Interviewer: An arginine on one of the target's helices faces several antibody side chains at once. What are we looking at?

Designer: A response regulator from Chitinophagaceae, possibly just one domain of it, paired with an antibody Fv. All structures and effects here are computed by a model, and none comes from an assay.

Interviewer: The target sequence is: MTNRKNVLVVDDDPVFKLIAKKLFERSGDFFDLTFAENGLEAIELLKTTIEQKAKPLPDIILLDIEMPIMNGWGFMEEFVKFPSEETRNISVYTVSSSIAQEDKNRTASYPQIKAYITKPLTVDIIRGIAGLS

The starting design is: VH: QVQLQQPGAELVKPGASVKLSCKASGYTFTDFSMHWVKQRPGRGLEWIGRIEPDDGYTAYNEKFKSKATLTVDKPSSTAYMALSSLTSADSAVYYCARSAEDSKHYMAYWGQGTTLTVSS VL: QAVVTQESALTTSPGETVTLTCRSSTGAVTDHIYANWVQEKPDHLFTGLIGGTTNRLPGVPARFSGSLIGDKAALTITGGQTEDEAIYFCALQHGENQVFGGGTKLTVL

Predicted starting complex, target first:
């Protein structure tokens, strides 16, 4: 068994999810991807995973900001309610087309968010997230 | 059956360029990546790079970035490797290898190789 | 400047178990470095055996297995056959790059 990282990709855009899948595969065979369409679906997946303990929690969450139903900020408001012992090893990265300073400042208010990534996602960005050279 | 057909030999002069071919059959060409590998006697194997035929994405061993260029021709299901500014150090057997179904990185099925001789 | 080291030669007998190793000059084979194993038989006949350190490729006999032993990657042939006489290369995969070892010539007597 090789050490693989579990990545949850939260984005409503099916094209982005396909591109992300290709980019993770190109960067190496280190990742197992799971997809959620919006913040609510992602929160329900985390709740189920914590309750059932049958699957590992994600190591990394790629979180789109603009999504229907529950956006990335709505996700963060719910995510911080989880017990810290369950989620302390989860690294969140926001991914957005926006370069607005307000969005970057809001990202900084969440210590769980490791970085704000401006789209497009690249192999180099993924290697940086995973600590690969 | 997966088959990768390579010419058996190429003879070229120093300073020239050459384009080596790898014709694939028995599978959907655009579904798998193609690797290229160099073998010199007594020096083992060197990974040159990989190309994904569907969109032309390439990754190279840094050592070969200025020497090799990988391309594909989708209609003919043929992968190509161009080698430039040839020297005697480029004399080797060159293989193409198709990826496995579950990873772009595994070199599962190999061609028989092309023996390139660079000689004046 | 990673150098990948393999035994230059090993000898075994039919029915015996033999283990080939593969190590990096830069230290341990780690979480983000995978070993891919290929077999070369006479007349440039190459076949992929193992990918991702442990994953046997389709059509590869069950007697071939890949593992980590300490800080090295290993290829084990359990119950070796005379047709397993070949040269075995490992490639250590880091991200998109791969570096081959020098190959191990396995003789089956």
């Amino acid at each position: 068994m090789t050490n693989r990282k579990n990545v949850l990709v939260v984005d409503d855009d099916p094209v982005f999810k396909l591109i992300a899948k290709k980019l993770f595969e190109r960067s190496g065979d280190f990742f197992d991807l799971t997809f959620a369409e919006n913040g609510l679906e992602a929160i329900e997946l985390l709740k189920t995973t914590i309750e059932q303990k049958a699957k590992p929690l994600p190591d990394i969450i790629l979180l789109d900001i603009e999504m229907p139903i529950m956006n990335g900020w709505g996700f963060m408001e719910e995510f911080v309610k989880f017990p810290s012992e369950e989620t302390r090893n989860i690294s969140v990265y926001t991914v957005s087309s926006s370069i607005a300073q307000e969005d970057k400042n809001r990202t900084a208010s969440y210590p769980q968010i490791k970085a704000y990534i401006t789209k497009p996602l690249t192999v180099d960005i993924i290697r940086g997230i995973a600590g690969l050279s | 059956q997966v088959q990768l057909q390579q010419p058996g030999a190429e003879l070229v002069k120093p300073g020239a360029s050459v384009k080596l071919s790898c014709k694939a059959s028995g599978y959907t060409f655009t579904d798998f990546s193609m690797h290229w590998v160099k073998q010199r006697p007594g020096r083992g194997l060197e990974w040159i790079g990989r190309i994904e035929p569907d969109d032309g994405y390439t990754a190279y061993n840094e050592k070969f970035k200025s020497k090799a260029t990988l391309t594909v021709d989708k209609p003919s299901s043929t992968a190509y490797m161009a080698l430039s500014s040839l020297t005697s150090a480029d004399s080797a057997v060159y293989y193409c290898a198709r990826s496995a179904e579950d990873s772009k990185h595994y070199m599962a099925y190999w061609g028989q190789g092309t023996t390139l001789t660079v000689s004046s | 400047q990673a150098v990948v080291t393999q035994e230059s030669a090993l000898t075994t007998s039919p029915g015996e178990t033999v283990t080939l190793t593969c190590r990096s000059s830069t230290g341990a084979v780690t979480d983000h470095i995978y070993a891919n194993w290929v077999q070369e038989k006479p007349d440039h006949l190459f076949t992929g055996l193992i990918g991702g350190t442990t994953n046997r490729l389709p059509g590869v006999p069950a007697r071939f297995s890949g593992s980590l032993i300490g800080d090295k990657a290993a290829l084990t042939i359990t119950g070796g056959q005379t047709e397993d006489e070949a040269i075995y290369f490992c490639a250590l995969q880091h991200g998109e790059n791969q570096v081959f070892g020098g190959g191990t010539k396995l003789t089956v007597l």

How do we tell the residues apart?

Designer: Antibody residues are marked VH or VL and numbered sequentially along each chain. Unmarked residues are the target's, like that arginine, R26.

Interviewer: The first design combines VH E52D, VH K104Y and VL H32R. What do the original residues touch?

Designer: VH E52 in CDR-H2 forms a salt bridge with R26. VH K104 in CDR-H3 pairs with E25 and lies against R26, while VL H32 in CDR-L1 rests on F30 and L132. Predicted affinity is much lower, and the model cannot place the antibody reliably. Disturbing two salt bridges may be responsible, but the mutations can't be separated. The start remains the running best.

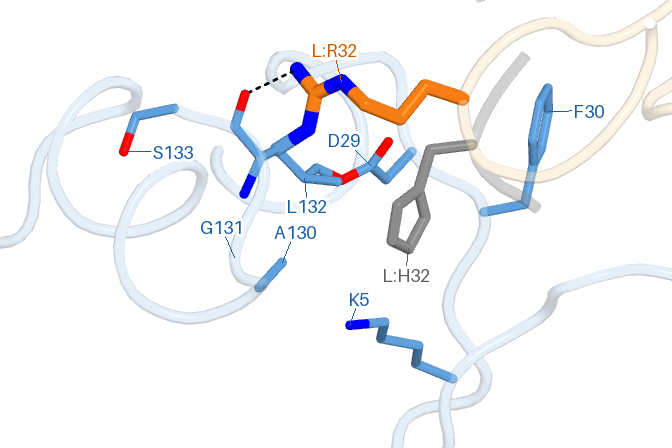
VL H32R near target D29, F30 and L132, with the old side chain gray, the new one orange and target residues blue. Throughout, dashed lines are the polar contacts of just the one model drawn; the text goes by what most predictions agree on, which may be fewer bonds.

Interviewer: What about VL T54S, in CDR-L2?

Designer: The threonine only grazes M1. Removing its methyl group is predicted to improve binding, so this becomes the running best. The serine brushes both M1 and T2, too small a change in contacts to explain the gain.

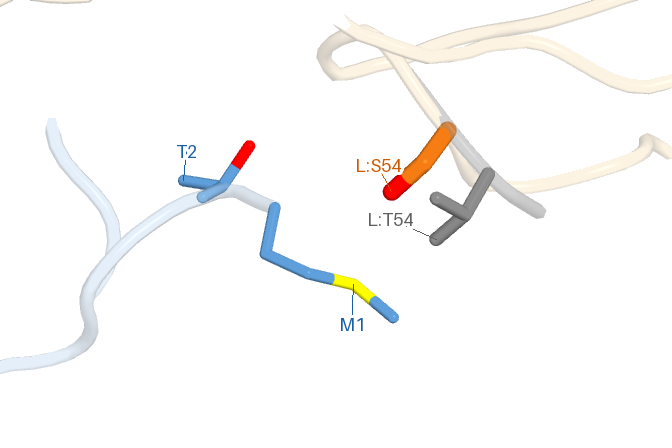
VL T54S beside target M1 and T2.

Interviewer: Next come VH S33W, VL H32R and VL N55D together.

Designer: VH S33 in CDR-H1 and VL N55 in CDR-L2 have no lasting contacts, and VL H32 now hydrogen-bonds to D29. The modelled interaction gets stronger, and all three carry forward. The tryptophan lies across E25 and R26, the arginine bonds to the G131 backbone, and the aspartate has no steady partner. VH E52 gains a salt bridge with K22, while VH K104 and VL E96 stop packing against R26. A broad ring covering long charged side chains could plausibly help, though its contribution isn't isolated.

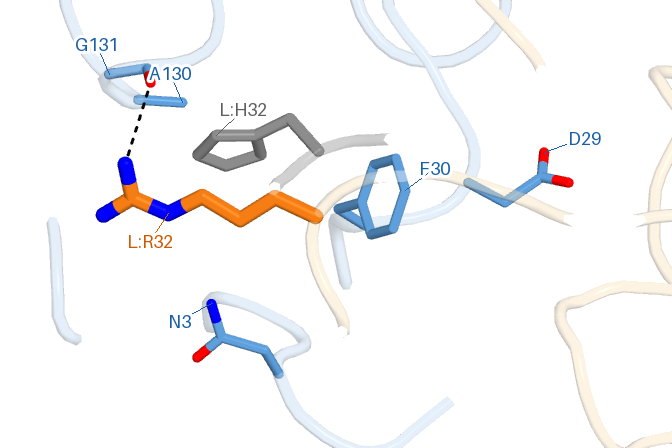
VL H32R with target D29, F30 and G131.

Interviewer: How does VH D55H fare?

Designer: This CDR-H2 aspartate forms salt bridges with both K22 and R26. The mutation is predicted to destabilize the complex severely, and no dependable pose emerges. A mostly neutral histidine probably can't replace a negative charge between two positive ones. The running best stands.

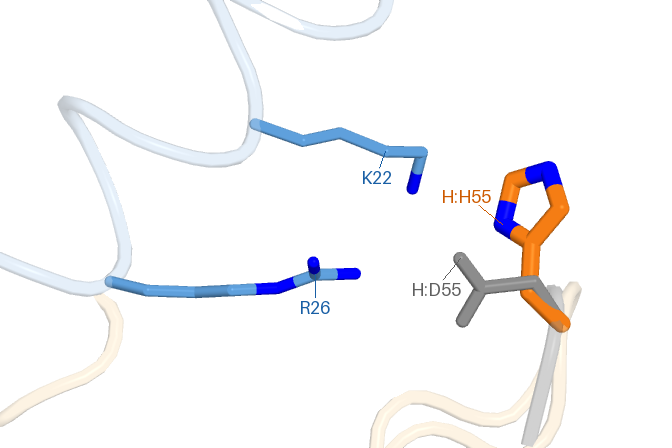
VH D55H, overlaid on the earlier pose, with target K22 and R26.

Interviewer: And the same number on the other chain, VL D55S?

Designer: That aspartate has no regular contact with the target. Predicted affinity is essentially unchanged, so it stays. The serine finds no partner either, although VL Y34 gains a bond to the D29 backbone and VL S54 settles against M1. The charge seems dispensable in this design.

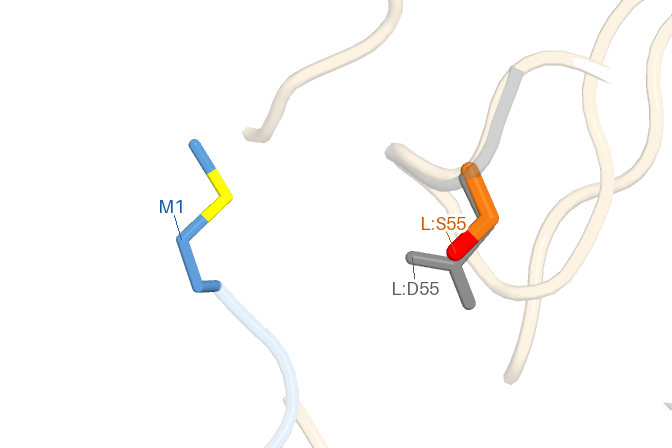
VL D55S near target M1.

Interviewer: Suppose we bring in larger rings with VH Y57W, VH Y106W and VL D31Y.

Designer: VH Y57 in CDR-H2 rests against R26, VH Y106 in CDR-H3 skims D29, and VL D31 in CDR-L1 touches N3. The predicted effect is negative, and the set is dropped. VH W57 and VL Y31 keep the same partners, and VH W106 and VL Y34 gain hydrogen bonds with D29. However, VH E52 loses its bridge to K22, which may outweigh those additions.

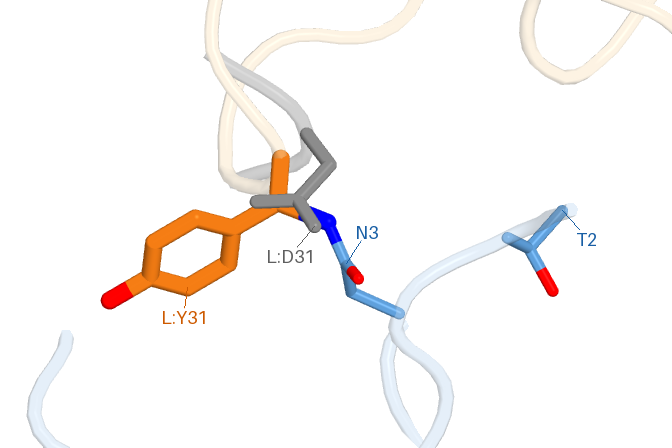
VL D31Y next to target T2 and N3.

Interviewer: What if VH Y57W goes with VH H105G and VL R32M?

Designer: Besides the tyrosine on R26, this changes VH H105 in CDR-H3, which bonds to the E25 backbone and touches R26 and G28, and VL R32, which bonds to the G131 backbone. The combination is predicted to impair binding and isn't kept. The tryptophan still meets R26, the glycine's backbone bonds to D29, and the methionine rests on L132. Losing the histidine's contacts could matter, but so could the tryptophan, which this design shares with the previous one.

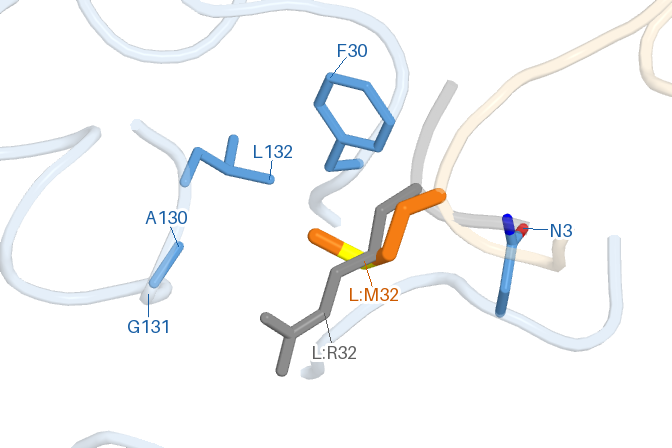
VL R32M with target F30, G131 and L132.

Interviewer: Take VH Y57V, VH Y106R and VL Y34K.

Designer: The two VH tyrosines touch R26 and, lightly, D29. VL Y34 in CDR-L1 hydrogen-bonds to D29 and packs against it and F30. The modelled interaction gets weaker, leaving the running best in place. The valine still touches R26 and the arginine pairs with D29, but the lysine ends up near the positive R4. That repulsion and the missing rings may cost more than the new salt bridge supplies.

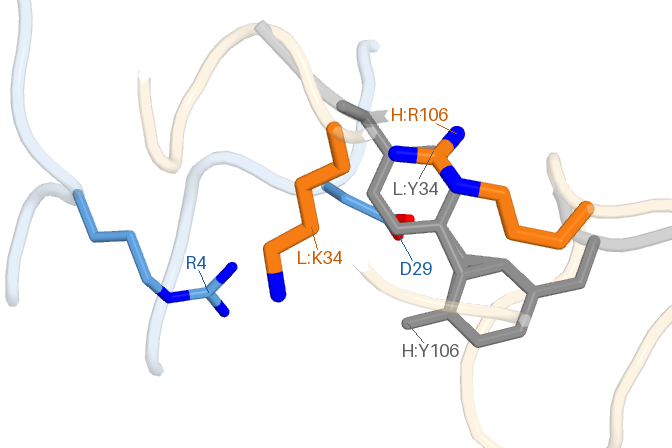
VL Y34K and VH Y106R with target R4 and D29, the old binder overlaid on the new pose.

Interviewer: What does VH E52W do alone?

Designer: The glutamate bridges K22 and R26 and lies along the arginine. With tryptophan, predicted affinity is far lower and the placement is uncertain, so it is discarded. The likely cause is a bulky, uncharged ring where two positive residues had a negative partner.

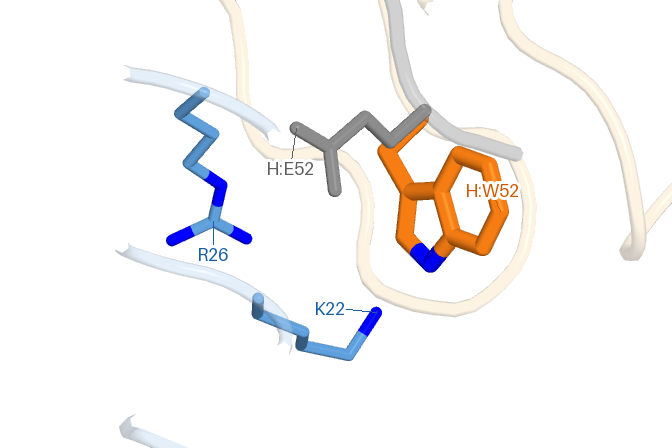
VH E52W, overlaid on the earlier pose, with target K22 and R26.

Interviewer: And VH Y57K by itself?

Designer: It replaces the ring resting on R26. The predicted effect is strongly negative, with no trustworthy pose, and the tyrosine stays. Lysine presumably both gives up a flat packing surface and repels the arginine.

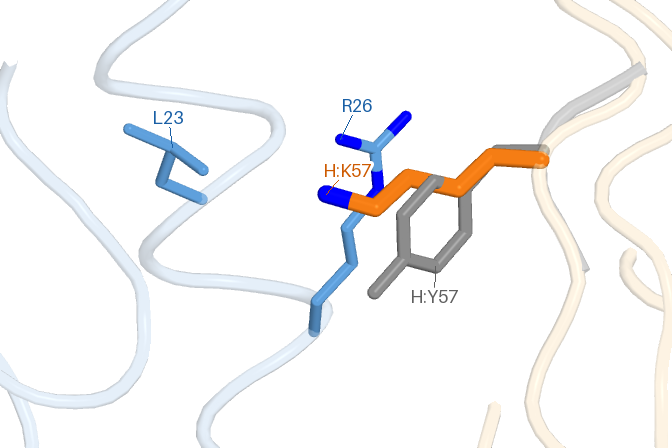
VH Y57K, overlaid on the earlier pose, with target L23 and R26.

Interviewer: Then consider the opposite charge, VH Y57E, with VH S103N and VL R32F.

Designer: The tyrosine meets R26, VH S103 in CDR-H3 hydrogen-bonds to D29, and VL R32 bonds to the G131 backbone. This design is predicted to impair binding greatly and is set aside. The glutamate touches R26 without a salt bridge, and VL E96 packs there again. The asparagine contacts D29 without the hydrogen bond, and the phenylalanine lies on K5 and L132. Losing a ring and two hydrogen bonds may add up, though no single mutation can be blamed.

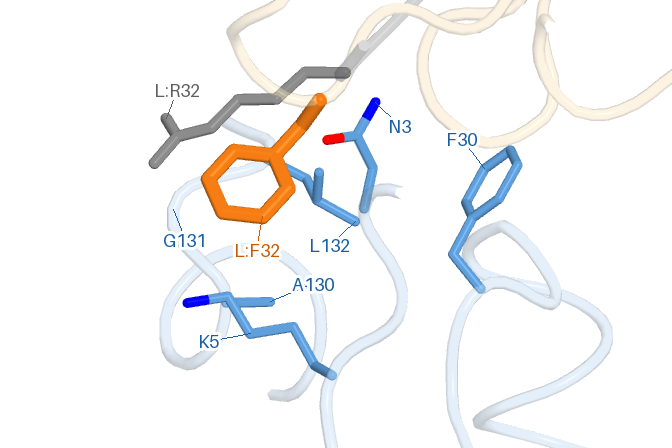
VL R32F among target K5, F30 and L132.

Interviewer: What happens with just VL R32Q?

Designer: It replaces the arginine bonded to the G131 backbone. The predicted effect is about neutral, and the running best keeps arginine. Glutamine rests on L132 instead, and VL Y34 gains a bond to the D29 backbone. So the G131 bond looks replaceable.

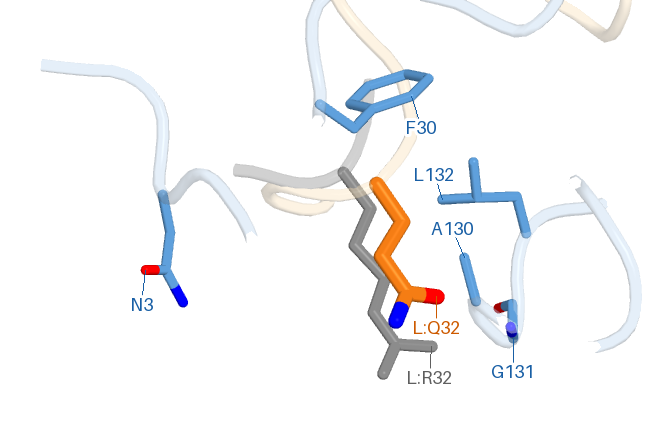
VL R32Q near target G131 and L132.

Interviewer: How about VH Y57K, VH S103Y and VH H105K?

Designer: The tyrosine packs against R26, the serine bonds to D29, and the histidine contacts the E25 backbone, R26 and G28. The modelled interaction gets much weaker, no convincing pose appears, and nothing carries forward. VH Y57K does that on its own, so we learn little about the other two.

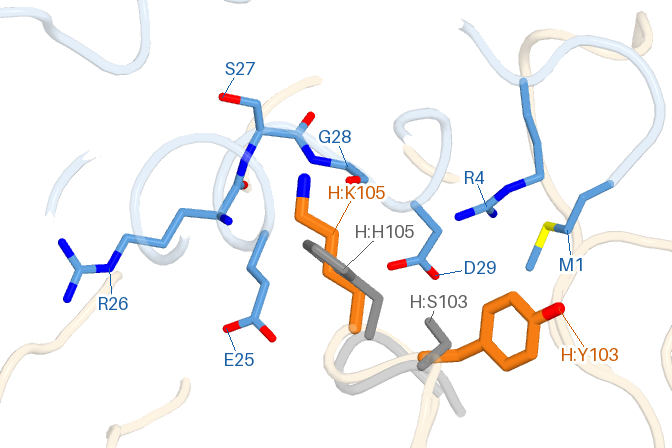
VH H105K and VH S103Y, overlaid on the earlier pose, with target E25, R26, G28 and D29.

Interviewer: VH E52D keeps the charge and shortens the side chain. What does it do unaccompanied?

Designer: The glutamate reaches both K22 and R26. Shortening it is predicted to destabilize the complex, so it stays as it is. Aspartate pairs only with K22, and VH D55 loses its own bridge to that lysine. An unfavorable approach between VH R50 and R26 disappears too, apparently without compensating. Reach seems to matter here as well as charge.

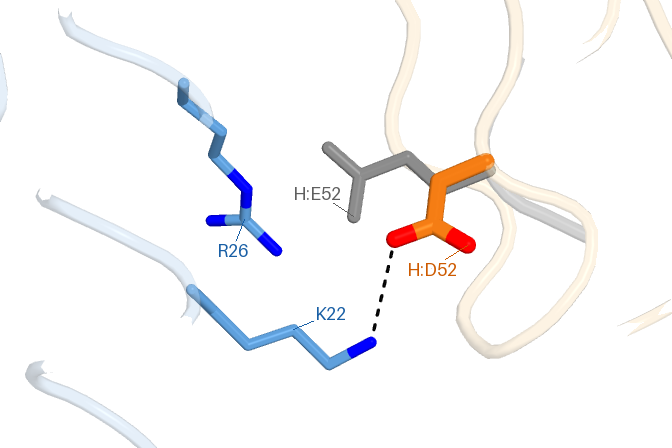
VH E52D with target K22 and R26.

Interviewer: And VH D55L?

Designer: Again, this aspartate bridges K22 and R26. Predicted affinity is sharply lower, the model settles on no reliable pose, and the mutation is dropped. Leucine and histidine are very different, which suggests that the problem in both cases is the missing carboxylate.

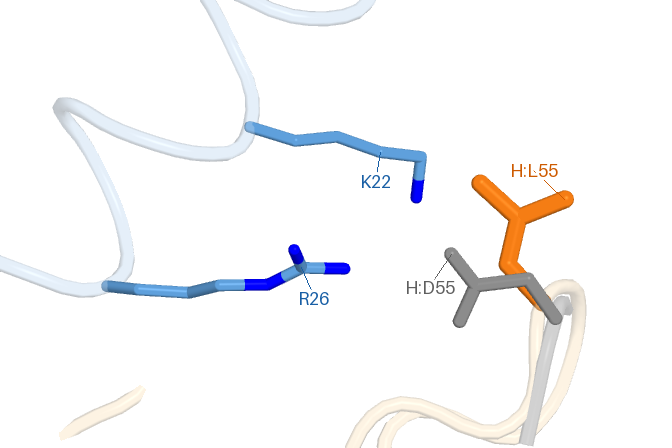
VH D55L, overlaid on the earlier pose, with target K22 and R26.

Interviewer: What about its neighbor, with VH D54N?

Designer: VH D54 has one salt bridge, to K22. The predicted effect is negative, and the running best holds. Asparagine hardly reaches K22, and VH E52 loses its bridge there as well. Since the shape is nearly the same, charge is the likely reason.

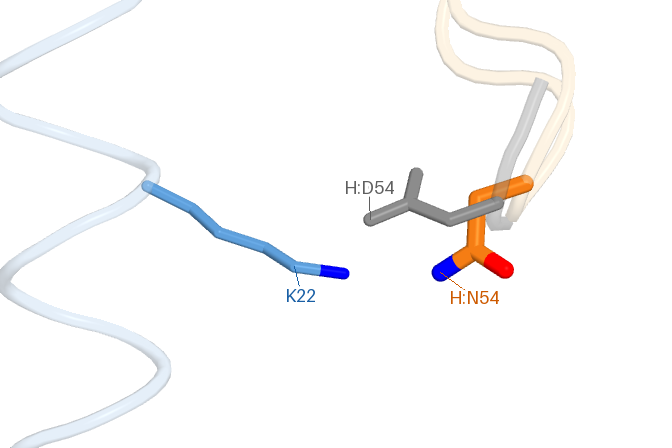
VH D54N beside target K22.

Interviewer: Over in CDR-L3, what does VL G95E do?

Designer: The glycine makes only glancing contact with R127, on another helix. Glutamate is predicted to stabilize the complex and joins the running best. It lies along R127 and forms a salt bridge with it. VL R32 also gains a bond to the R127 backbone, and VL G52 and VL S54 bond to T2. The side chain probably supplies both the reach and the charge to engage that arginine.

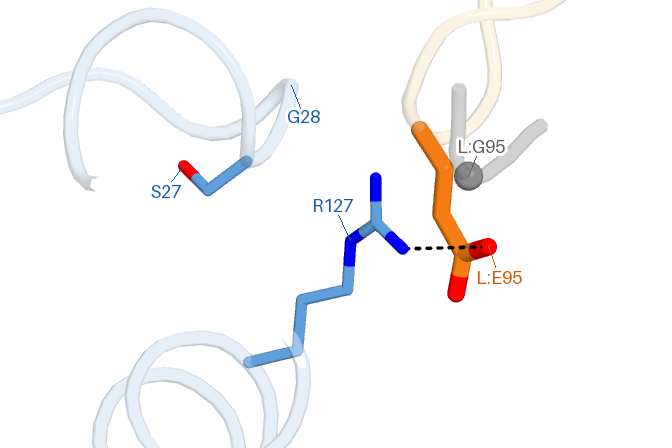
VL G95E with target S27, G28 and R127.

Interviewer: Which design is best overall?

Designer: That one, carrying VH S33W with VL H32R, VL T54S, VL N55D and VL G95E. Its predicted affinity is much higher than the start's, though confidence in the modelled interface is only moderate.

Its sequence is: VH: QVQLQQPGAELVKPGASVKLSCKASGYTFTDFWMHWVKQRPGRGLEWIGRIEPDDGYTAYNEKFKSKATLTVDKPSSTAYMALSSLTSADSAVYYCARSAEDSKHYMAYWGQGTTLTVSS VL: QAVVTQESALTTSPGETVTLTCRSSTGAVTDRIYANWVQEKPDHLFTGLIGGTSDRLPGVPARFSGSLIGDKAALTITGGQTEDEAIYFCALQHEENQVFGGGTKLTVL

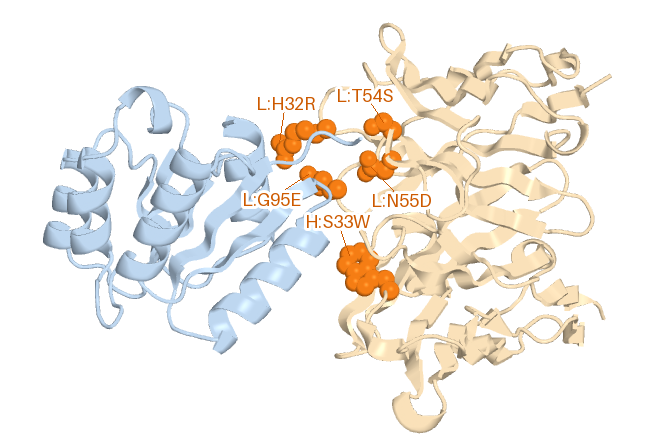
The whole final complex, with the target pale blue, the binder pale orange and side chains that differ from the start as orange spheres.

Interviewer: So what does this target want from a binder?

Designer: Above all, the predictions favor acidic side chains around K22 and R26: a long glutamate at VH 52 and aspartates at VH 54 and VH 55. They favor a second acidic anchor, glutamate at VL 95, against R127. VH Y57 and VH W33 cover R26, and every design replacing that tyrosine fares worse, although only lysine is tested alone.

With less direct evidence, they support keeping VH K104 and VH H105 at E25, and VL Y34 on D29 and F30. The small VL S54 suits the target's N-terminus. VL 32 and VL 55 appear more tolerant, though both gain contacts in the final model. Avoid neutralizing the CDR-H2 acids, shortening VH E52, or placing positive charge beside R26 and probably R4.